Researcher: A lysine stands out at this site on a HEPN domain-containing protein from Pseudomonadota. It sits where a loop enters a helix, offering a binder its backbone, a long hydrocarbon stem and a positive charge.

The target sequence is: MYPGGSATAEQIFCLAEEYRKAAHVLLQLGRRGAPLSHAPCRLSAIHAIELYLNALLIIKGHERSQIRALQHDLAARTALAIASGLLLRKRTAAHLSAMTGNREYVVTRYGPEMAATISQINRLTATLDEVAAKVAAILKASPRDSAPPSSPRIARSKP

The starting minibinder, 64 residues long, is: SPMTVSEIFIEFLQGTAEKAERRVQEAAEAAGPEEAARVREAPDDNIVVLPPDVHRRIPRAYDQ

Backbone model:
Amino acid sequence: MYPGGSATAEQIFCLAEEYRKAAHVLLQLGRRGAPLSHAPCRLSAIHAIELYLNALLIIKGHERSQIRALQHDLAARTALAIASGLLLRKRTAAHLSAMTGNREYVVTRYGPEMAATISQINRLTATLDEVAAKVAAILKASPRDSAPPSSPRIARSKP
Amino acid sequence: SPMTVSEIFIEFLQGTAEKAERRVQEAAEAAGPEEAARVREAPDDNIVVLPPDVHRRIPRAYDQ
Repeated sequence: MYPGGSATAEQIFCLAEEYRKAAHVLLQLGRRGAPLSHAPCRLSAIHAIELYLNALLIIKGHERSQIRALQHDLAARTALAIASGLLLRKRTAAHLSAMTGNREYVVTRYGPEMAATISQINRLTATLDEVAAKVAAILKASPRDSAPPSSPRIARSKP
Repeated sequence: SPMTVSEIFIEFLQGTAEKAERRVQEAAEAAGPEEAARVREAPDDNIVVLPPDVHRRIPRAYDQ
């Protein structure tokens, strides 16, 4: 069993919230003129975004194997999310797509010499907060969150 | 080879950005830089809407 293979959309959303909180704390480590000082914030923020989008895709019925196959392709993940009802500003969608083209995930983890090729930290936190708020709204409104549990003997609301 | 989901989406966003820049340029020519800035920053005009032909090319789990 792969990690996250049986996690609910709510569990994944809660995990994303923890990484978003961490990103905002880690932002305080950032220093002007020191681009690497933002790397911990970027790492947490990018991971939170992926988790938020995963939670949305799960509640919208996408298969876990389809979601896992995306790996770190934020452009494809964002496309699936928008097709599933996520209403992103064009600037935010373009930013998420550009992070795939710039390989920001890999650069943040392994490529400190390429720090000038990645997005501004304020744009990243703005994208993170927009995704978080809009995914939260969809999960709150989703009928699938109120679906009865799978129970072979007694279902609360099923015949 | 068929386009990946990423390539379909990136192509769509590039086309949308080109149209948005044309609208900004047209506003600058018609009404000057303040109107061009307003057009660029208009929040309601900035939401991504997938046209049906693009939406159909992106895999979906359920019919909405």

How do they meet?

Modeller: These structures and binding effects are computed rather than measured, and may be mistaken. That lysine is the target's Lys90. A binder loop runs alongside it, with Asn46 and Val48 forming backbone hydrogen bonds to target Lys90 and Leu88, respectively. The binder's first and third helices rest against a largely nonpolar helical stretch of the target, from Ala75 to Ala83. This design is our baseline until a mutation improves on it.

Researcher: What does alanine 61 to glutamate do in the binder's third helix?

Modeller: It is expected to hurt greatly. Ala61 nestles against target Gly61 and His62, whereas the variant cannot be placed reliably. A longer, charged side chain may fit poorly so close to the target's backbone.

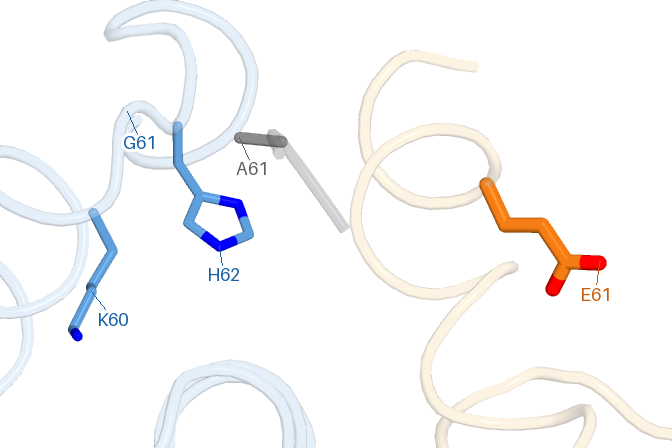
Alanine 61 to glutamate is overlaid on the earlier pose, with the old side chain gray, the new one orange, and target Lys60, Gly61 and His62 blue. Dashes in these pictures mark polar contacts in a single prediction; the text counts only contacts that most of the models share.

Researcher: And asparagine 46 to methionine, in the binder's loop?

Modeller: Predicted affinity decreases. Asn46 pairs its backbone with that of target Lys90, and with methionine the binding arrangement becomes uncertain. Methionine could make the same bond, so asparagine's side chain may help shape the loop.

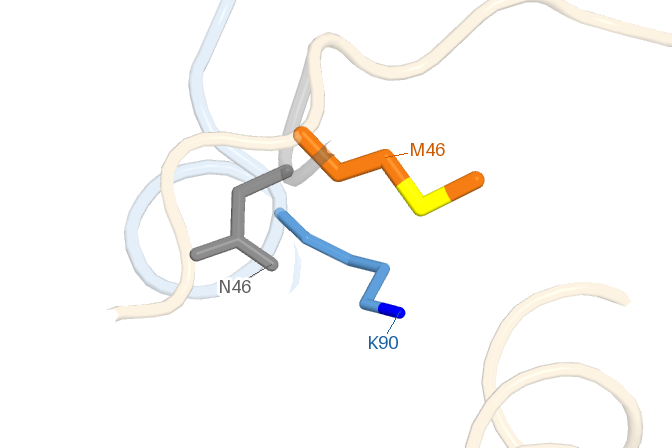
Asparagine 46 to methionine is shown beside target Lys90.

Researcher: How about serine 6 to alanine, in the binder's first helix?

Modeller: That is far inferior by the score. Ser6 hydrogen-bonds to target Asp73 and the backbone of target Ala76. Alanine lacks the hydroxyl, and no dependable pose emerges, suggesting that this particular baseline relies on those bonds.

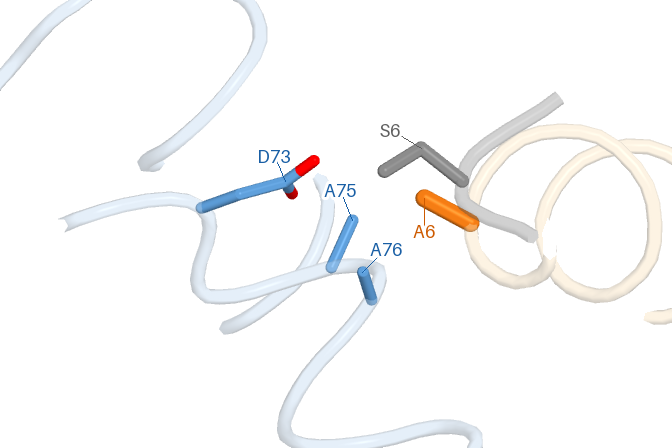
Serine 6 to alanine is overlaid on the earlier pose near target Asp73, Ala75 and Ala76.

Researcher: In the same helix, what follows from phenylalanine 9 to tryptophan?

Modeller: It is expected to reduce affinity sharply. Phe9 lies against target Thr78, Ala79 and Ile82, while the variant has no clear placement. The larger ring system may overfill that space.

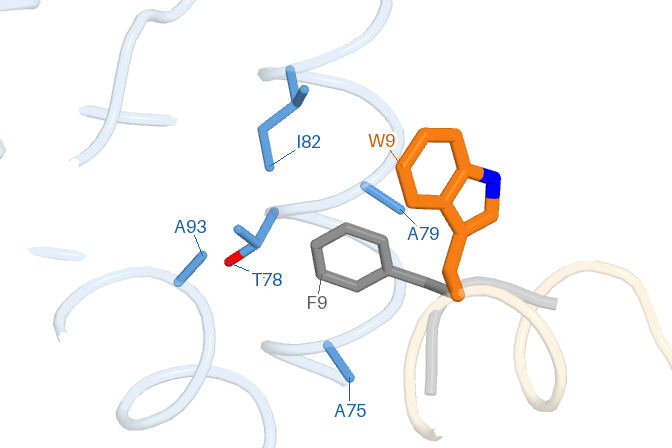
Phenylalanine 9 to tryptophan appears among target Ala75, Thr78, Ala79, Ile82 and Ala93.

Researcher: The next step is isoleucine 47 to glutamate, in the binder's loop.

Modeller: Predicted affinity decreases steeply. Ile47 leans on target Leu87 and Arg89, and glutamate leaves the pose unresolved. Losing nonpolar contact may cost this baseline more than any attraction to the arginine repays.

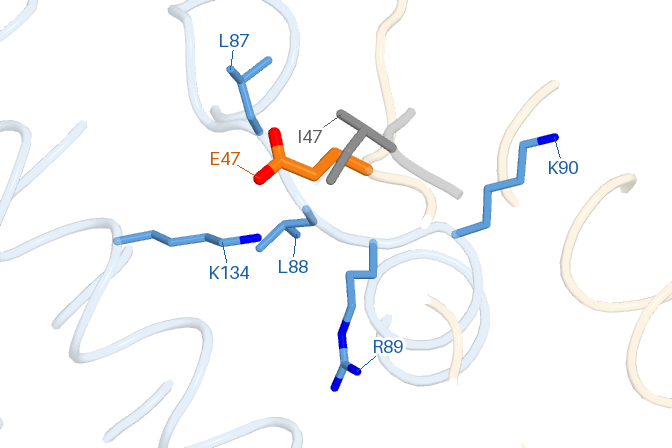
Isoleucine 47 to glutamate is drawn with target Leu87, Leu88, Arg89, Lys90 and Lys134.

Researcher: What about its neighbour, valine 48 to glutamate?

Modeller: This is expected to hurt badly. Besides its backbone bond, Val48 fits against target Ile82 and Lys90. The variant gives no trustworthy pose, plausibly because a carboxylate is costly to pull out of water onto a greasy surface.

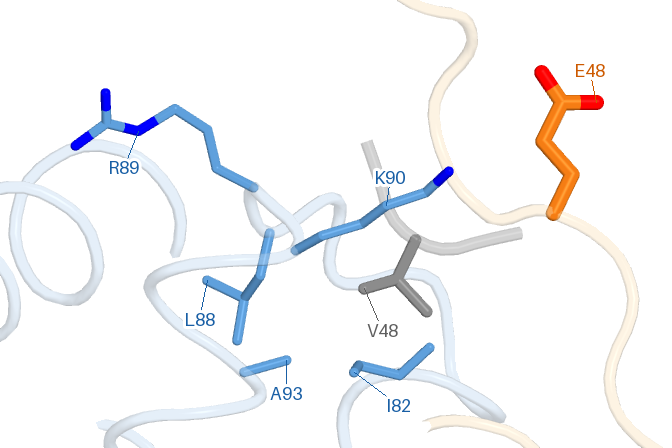
Valine 48 to glutamate is overlaid on the earlier pose near target Ile82, Leu88 and Lys90.

Researcher: How does proline 59 to methionine fare, in the binder's third helix?

Modeller: It is far superior by the score and becomes the baseline. Pro59 rests on target Leu80, whereas Met59 only grazes target Leu80 and Ala83. Meanwhile, binder Ile58 leaves target Ala79, Leu80 and Ala83, and binder Tyr62 settles against target His62 and Gln66, hydrogen-bonding to the histidine. Methionine's own contacts explain little. Removing proline's backbone constraint may let the helix sit differently.

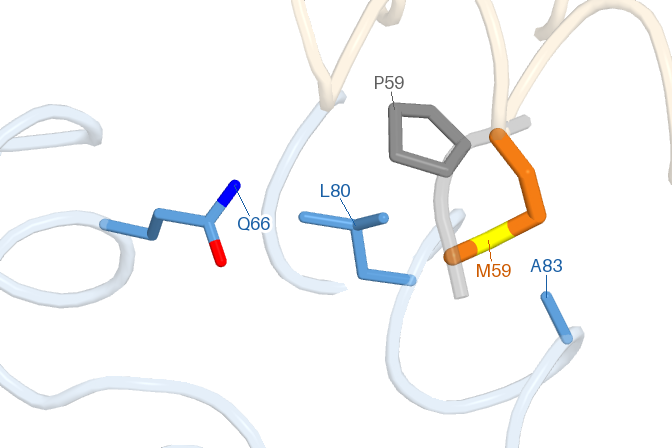
Proline 59 to methionine is shown with target Gln66, Leu80 and Ala83.

Researcher: With Met59 in the binder, what does serine 6 to alanine do?

Modeller: Predicted affinity is essentially unchanged. Alanine trades serine's hydrogen bonds for nonpolar contact with target Ala75 and Ala76. The contrast with the earlier step suggests that a binder better seated elsewhere can spare those bonds. The baseline keeps serine.

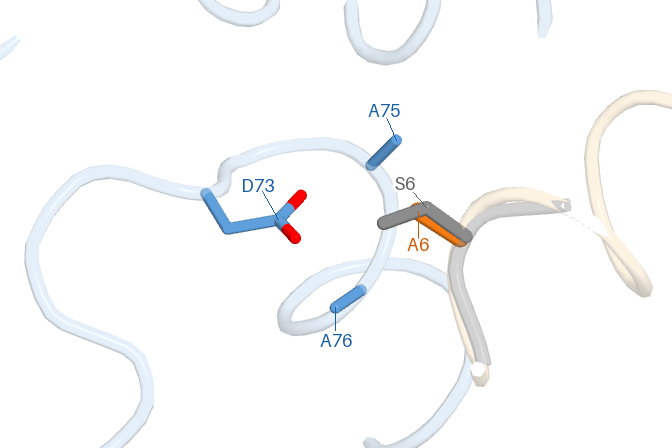
Serine 6 to alanine appears beside target Asp73, Ala75 and Ala76.

Researcher: And aspartate 63 to glutamate, in the binder's third helix?

Modeller: The two are about level by the score, so aspartate stays. Either residue merely brushes target Gln66, and the extra methylene preserves the charge without finding a new partner.

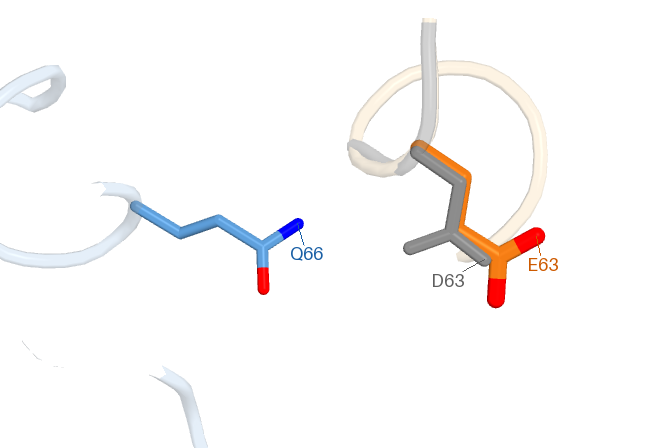
Aspartate 63 to glutamate is drawn near target Gln66.

Researcher: Back in the binder's loop, what about valine 48 to tyrosine?

Modeller: Expect it to reduce affinity substantially. Tyrosine keeps valine's backbone bond to target Leu88 and its contacts with target Ile82 and Lys90, and also reaches target Ala93. However, binder Ile47 loses touch with target Arg89, so the ring may be nudging the loop out of place.

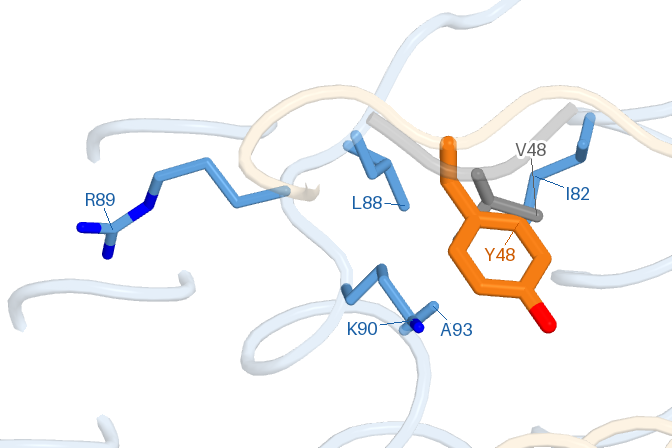
Valine 48 to tyrosine appears among target Ile82, Leu88, Arg89, Lys90 and Ala93.

Researcher: And valine 48 to tryptophan?

Modeller: It too is far inferior by the score. Tryptophan retains valine's interactions and also presses against target Leu88, so the contacts do not explain the loss. Taken together, the replacements suggest that this position suits a compact, nonpolar side chain. Valine remains.

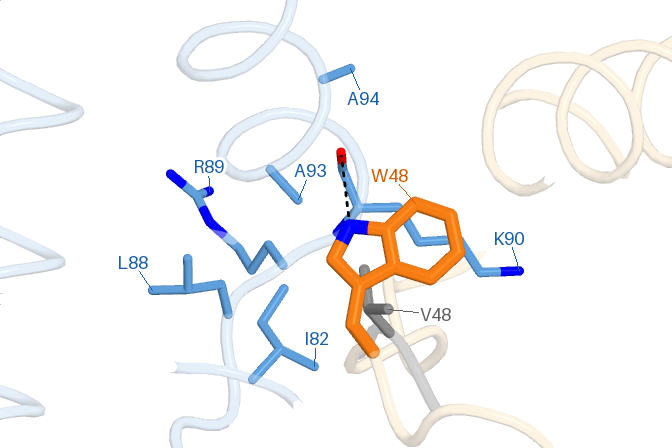
Valine 48 to tryptophan is shown with target Ile82, Leu88, Lys90, Ala93 and Ala94.

Researcher: What comes of serine 6 to lysine, in the binder's first helix?

Modeller: It is expected to neither help nor hurt, and is not kept. Lysine lies against target Ala75 without serine's bonds to target Asp73 and Ala76, again suggesting that these are now dispensable. No salt bridge to the aspartate appears.

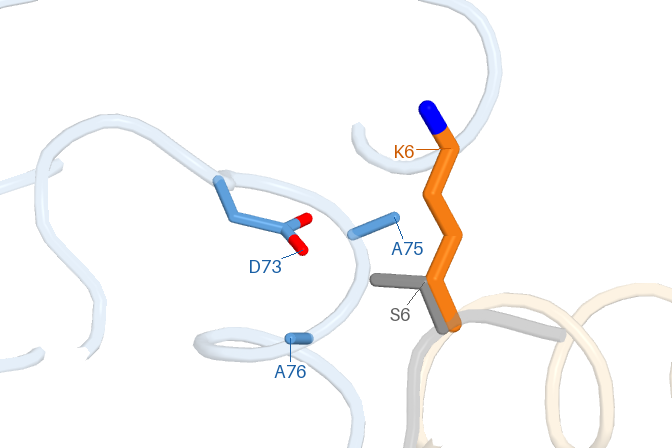
Serine 6 to lysine is drawn beside target Asp73, Ala75 and Ala76.

Researcher: The next step is aspartate 45 to serine, in the binder's second helix.

Modeller: Predicted affinity holds about steady. In this baseline, Asp45 has no persistent target contact, while serine makes a backbone hydrogen bond to target Lys90. That bond brings no evident advantage, and aspartate stays.

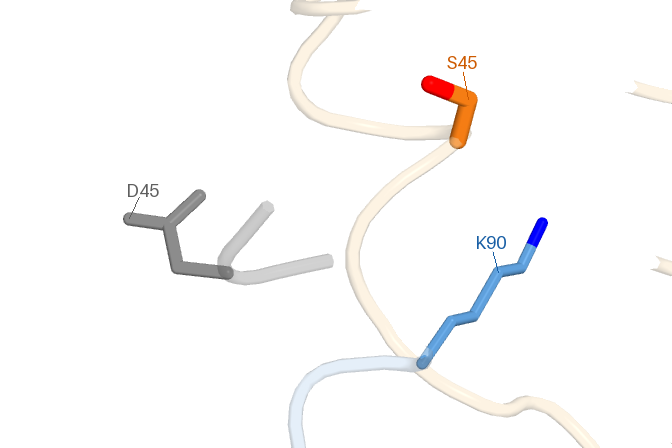
Aspartate 45 to serine is shown near target Lys90, with the old binder overlaid on the new pose.

Researcher: How does the loop mutation isoleucine 47 to glutamate fare on this baseline?

Modeller: This time it roughly ties by the score. Ile47 now touches target Leu87, Leu88 and Arg89. Glutamate keeps the leucine contacts and forms a salt bridge with target Lys134, which may offset the lost arginine contact. Isoleucine is retained.

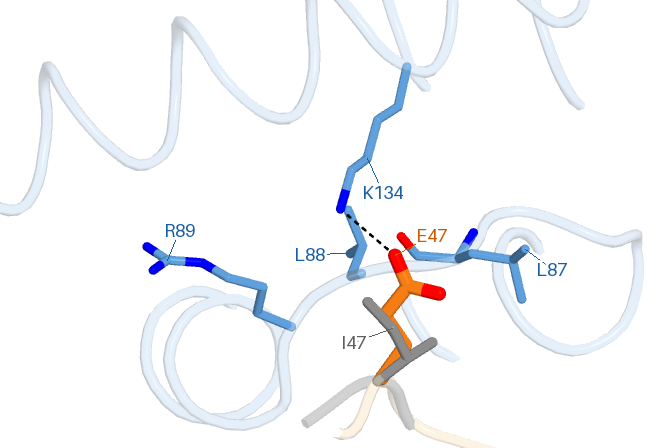
Isoleucine 47 to glutamate appears with target Leu87, Leu88, Arg89 and Lys134.

Researcher: What about valine 5 to tryptophan, in the binder's first helix?

Modeller: Predicted affinity decreases markedly, so valine stays. Val5 sits on target Ala76, while tryptophan spreads over target Leu70, Ala76, Ala79 and Leu80. Binder Met59 gains contact with that same Leu80, but binder Ser6 loses its bond to the target's Ala76 backbone. Since that bond seems dispensable, awkwardly accommodated bulk is a likelier cause.

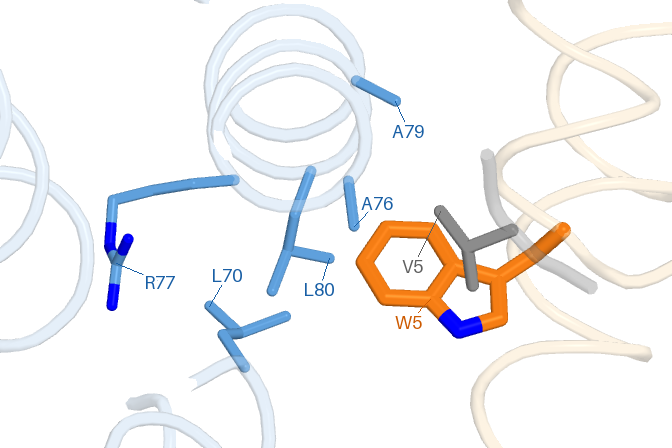
Valine 5 to tryptophan is drawn among target Leu70, Ala76, Arg77, Ala79 and Leu80.

Researcher: And aspartate 45 to leucine, in the binder's second helix?

Modeller: No real change in affinity is expected, and the baseline stands. Like serine, leucine adds a backbone hydrogen bond to target Lys90. Acidic, small polar and nonpolar residues fare alike, suggesting that this side chain matters little here.

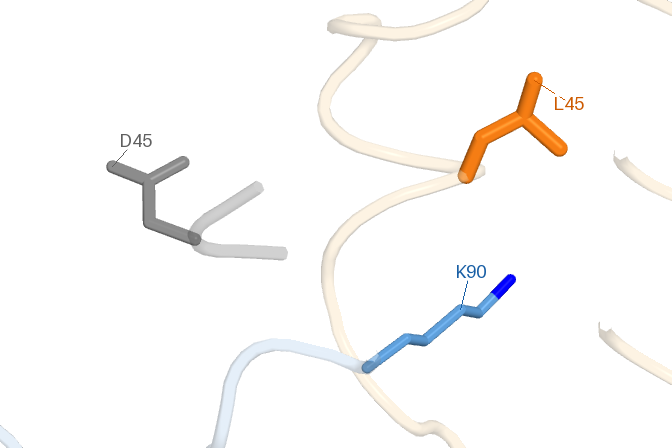
Aspartate 45 to leucine appears near target Lys90, with the old binder overlaid on the new pose.

Researcher: In that helix, what does proline 43 to glutamate do?

Modeller: It is expected to enhance affinity greatly, and joins Met59 in the baseline. Pro43 has no lasting contact, but Glu43 forms a salt bridge with target Lys90, and binder Glu41 gains one with target Arg91. Farther away, binder Ser6 exchanges its bond to the target's backbone for close contact with target Ala75 and Ala76. Acidic side chains complement the lysine and arginine, though freeing the backbone from proline may also contribute.

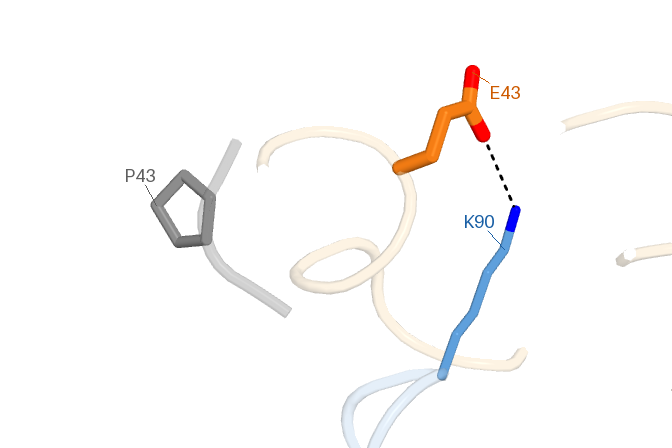
Proline 43 to glutamate is shown beside target Lys90, with the old binder overlaid on the new pose.

Researcher: How about glutamate 41 to methionine, in the same helix?

Modeller: It is about equal by the score, so glutamate stays. Glu41 makes a backbone hydrogen bond and a salt bridge with target Arg91, which methionine scarcely reaches. Those interactions apparently add little, perhaps because water competes for them.

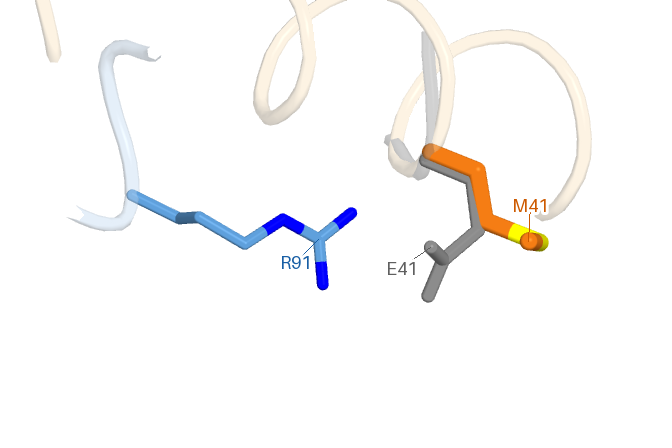
Glutamate 41 to methionine is drawn with target Arg91.

Researcher: And glutamate 43 to aspartate, also on the binder?

Modeller: Predicted affinity stays much the same. Aspartate preserves the salt bridge to target Lys90 and also lies against it. Binder Ser6 regains its bond to the target's Ala76 backbone while losing its packing against target Ala75 and Ala76. Either acid seems to serve, and the baseline keeps glutamate.

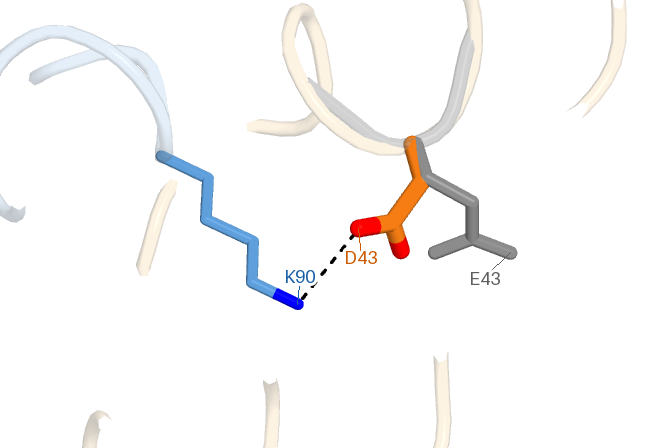
Glutamate 43 to aspartate appears beside target Lys90.

Researcher: Which design comes out best overall?

Modeller: The one carrying proline 59 to methionine and proline 43 to glutamate. It is far superior to the start by the score, and its interface is predicted with confidence.

Its sequence is: SPMTVSEIFIEFLQGTAEKAERRVQEAAEAAGPEEAARVREAEDDNIVVLPPDVHRRIMRAYDQ

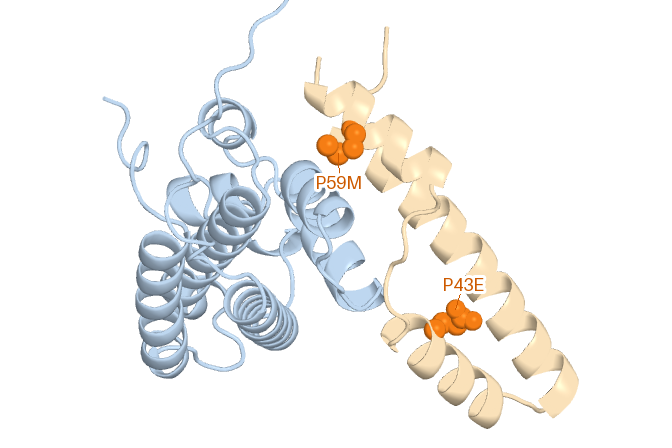
The whole final complex shows the target in pale blue and the binder in pale orange, with the changed binder side chains, Glu43 and Met59, as orange spheres.

Researcher: What does this target want from a binder?

Modeller: The predictions favor nonpolar side chains of matching size along the target's helical face: binder Val5 on target Ala76, and binder Phe9 and Val48 around target Ile82. Binder Leu50 and His55 cover target Ala83, though neither is varied here. The binder's loop should keep Asn46 and Val48, with their backbone bonds to target Lys90 and Leu88.

They also favor an acid in place of proline at binder position 43, facing target Lys90, and methionine in place of proline at 59, with binder Tyr62 reaching target His62 and Gln66. Binder positions 41, 45 and 63 tolerate the replacements tried, as do 6 and 47 once Met59 is present. On the binder, the predictions argue against tryptophan at 5 or 9, large aromatics or glutamate at 48, methionine at 46 and glutamate at 61, although the evidence at 9, 46 and 61, and for glutamate at 48, comes only from the seemingly more fragile starting design.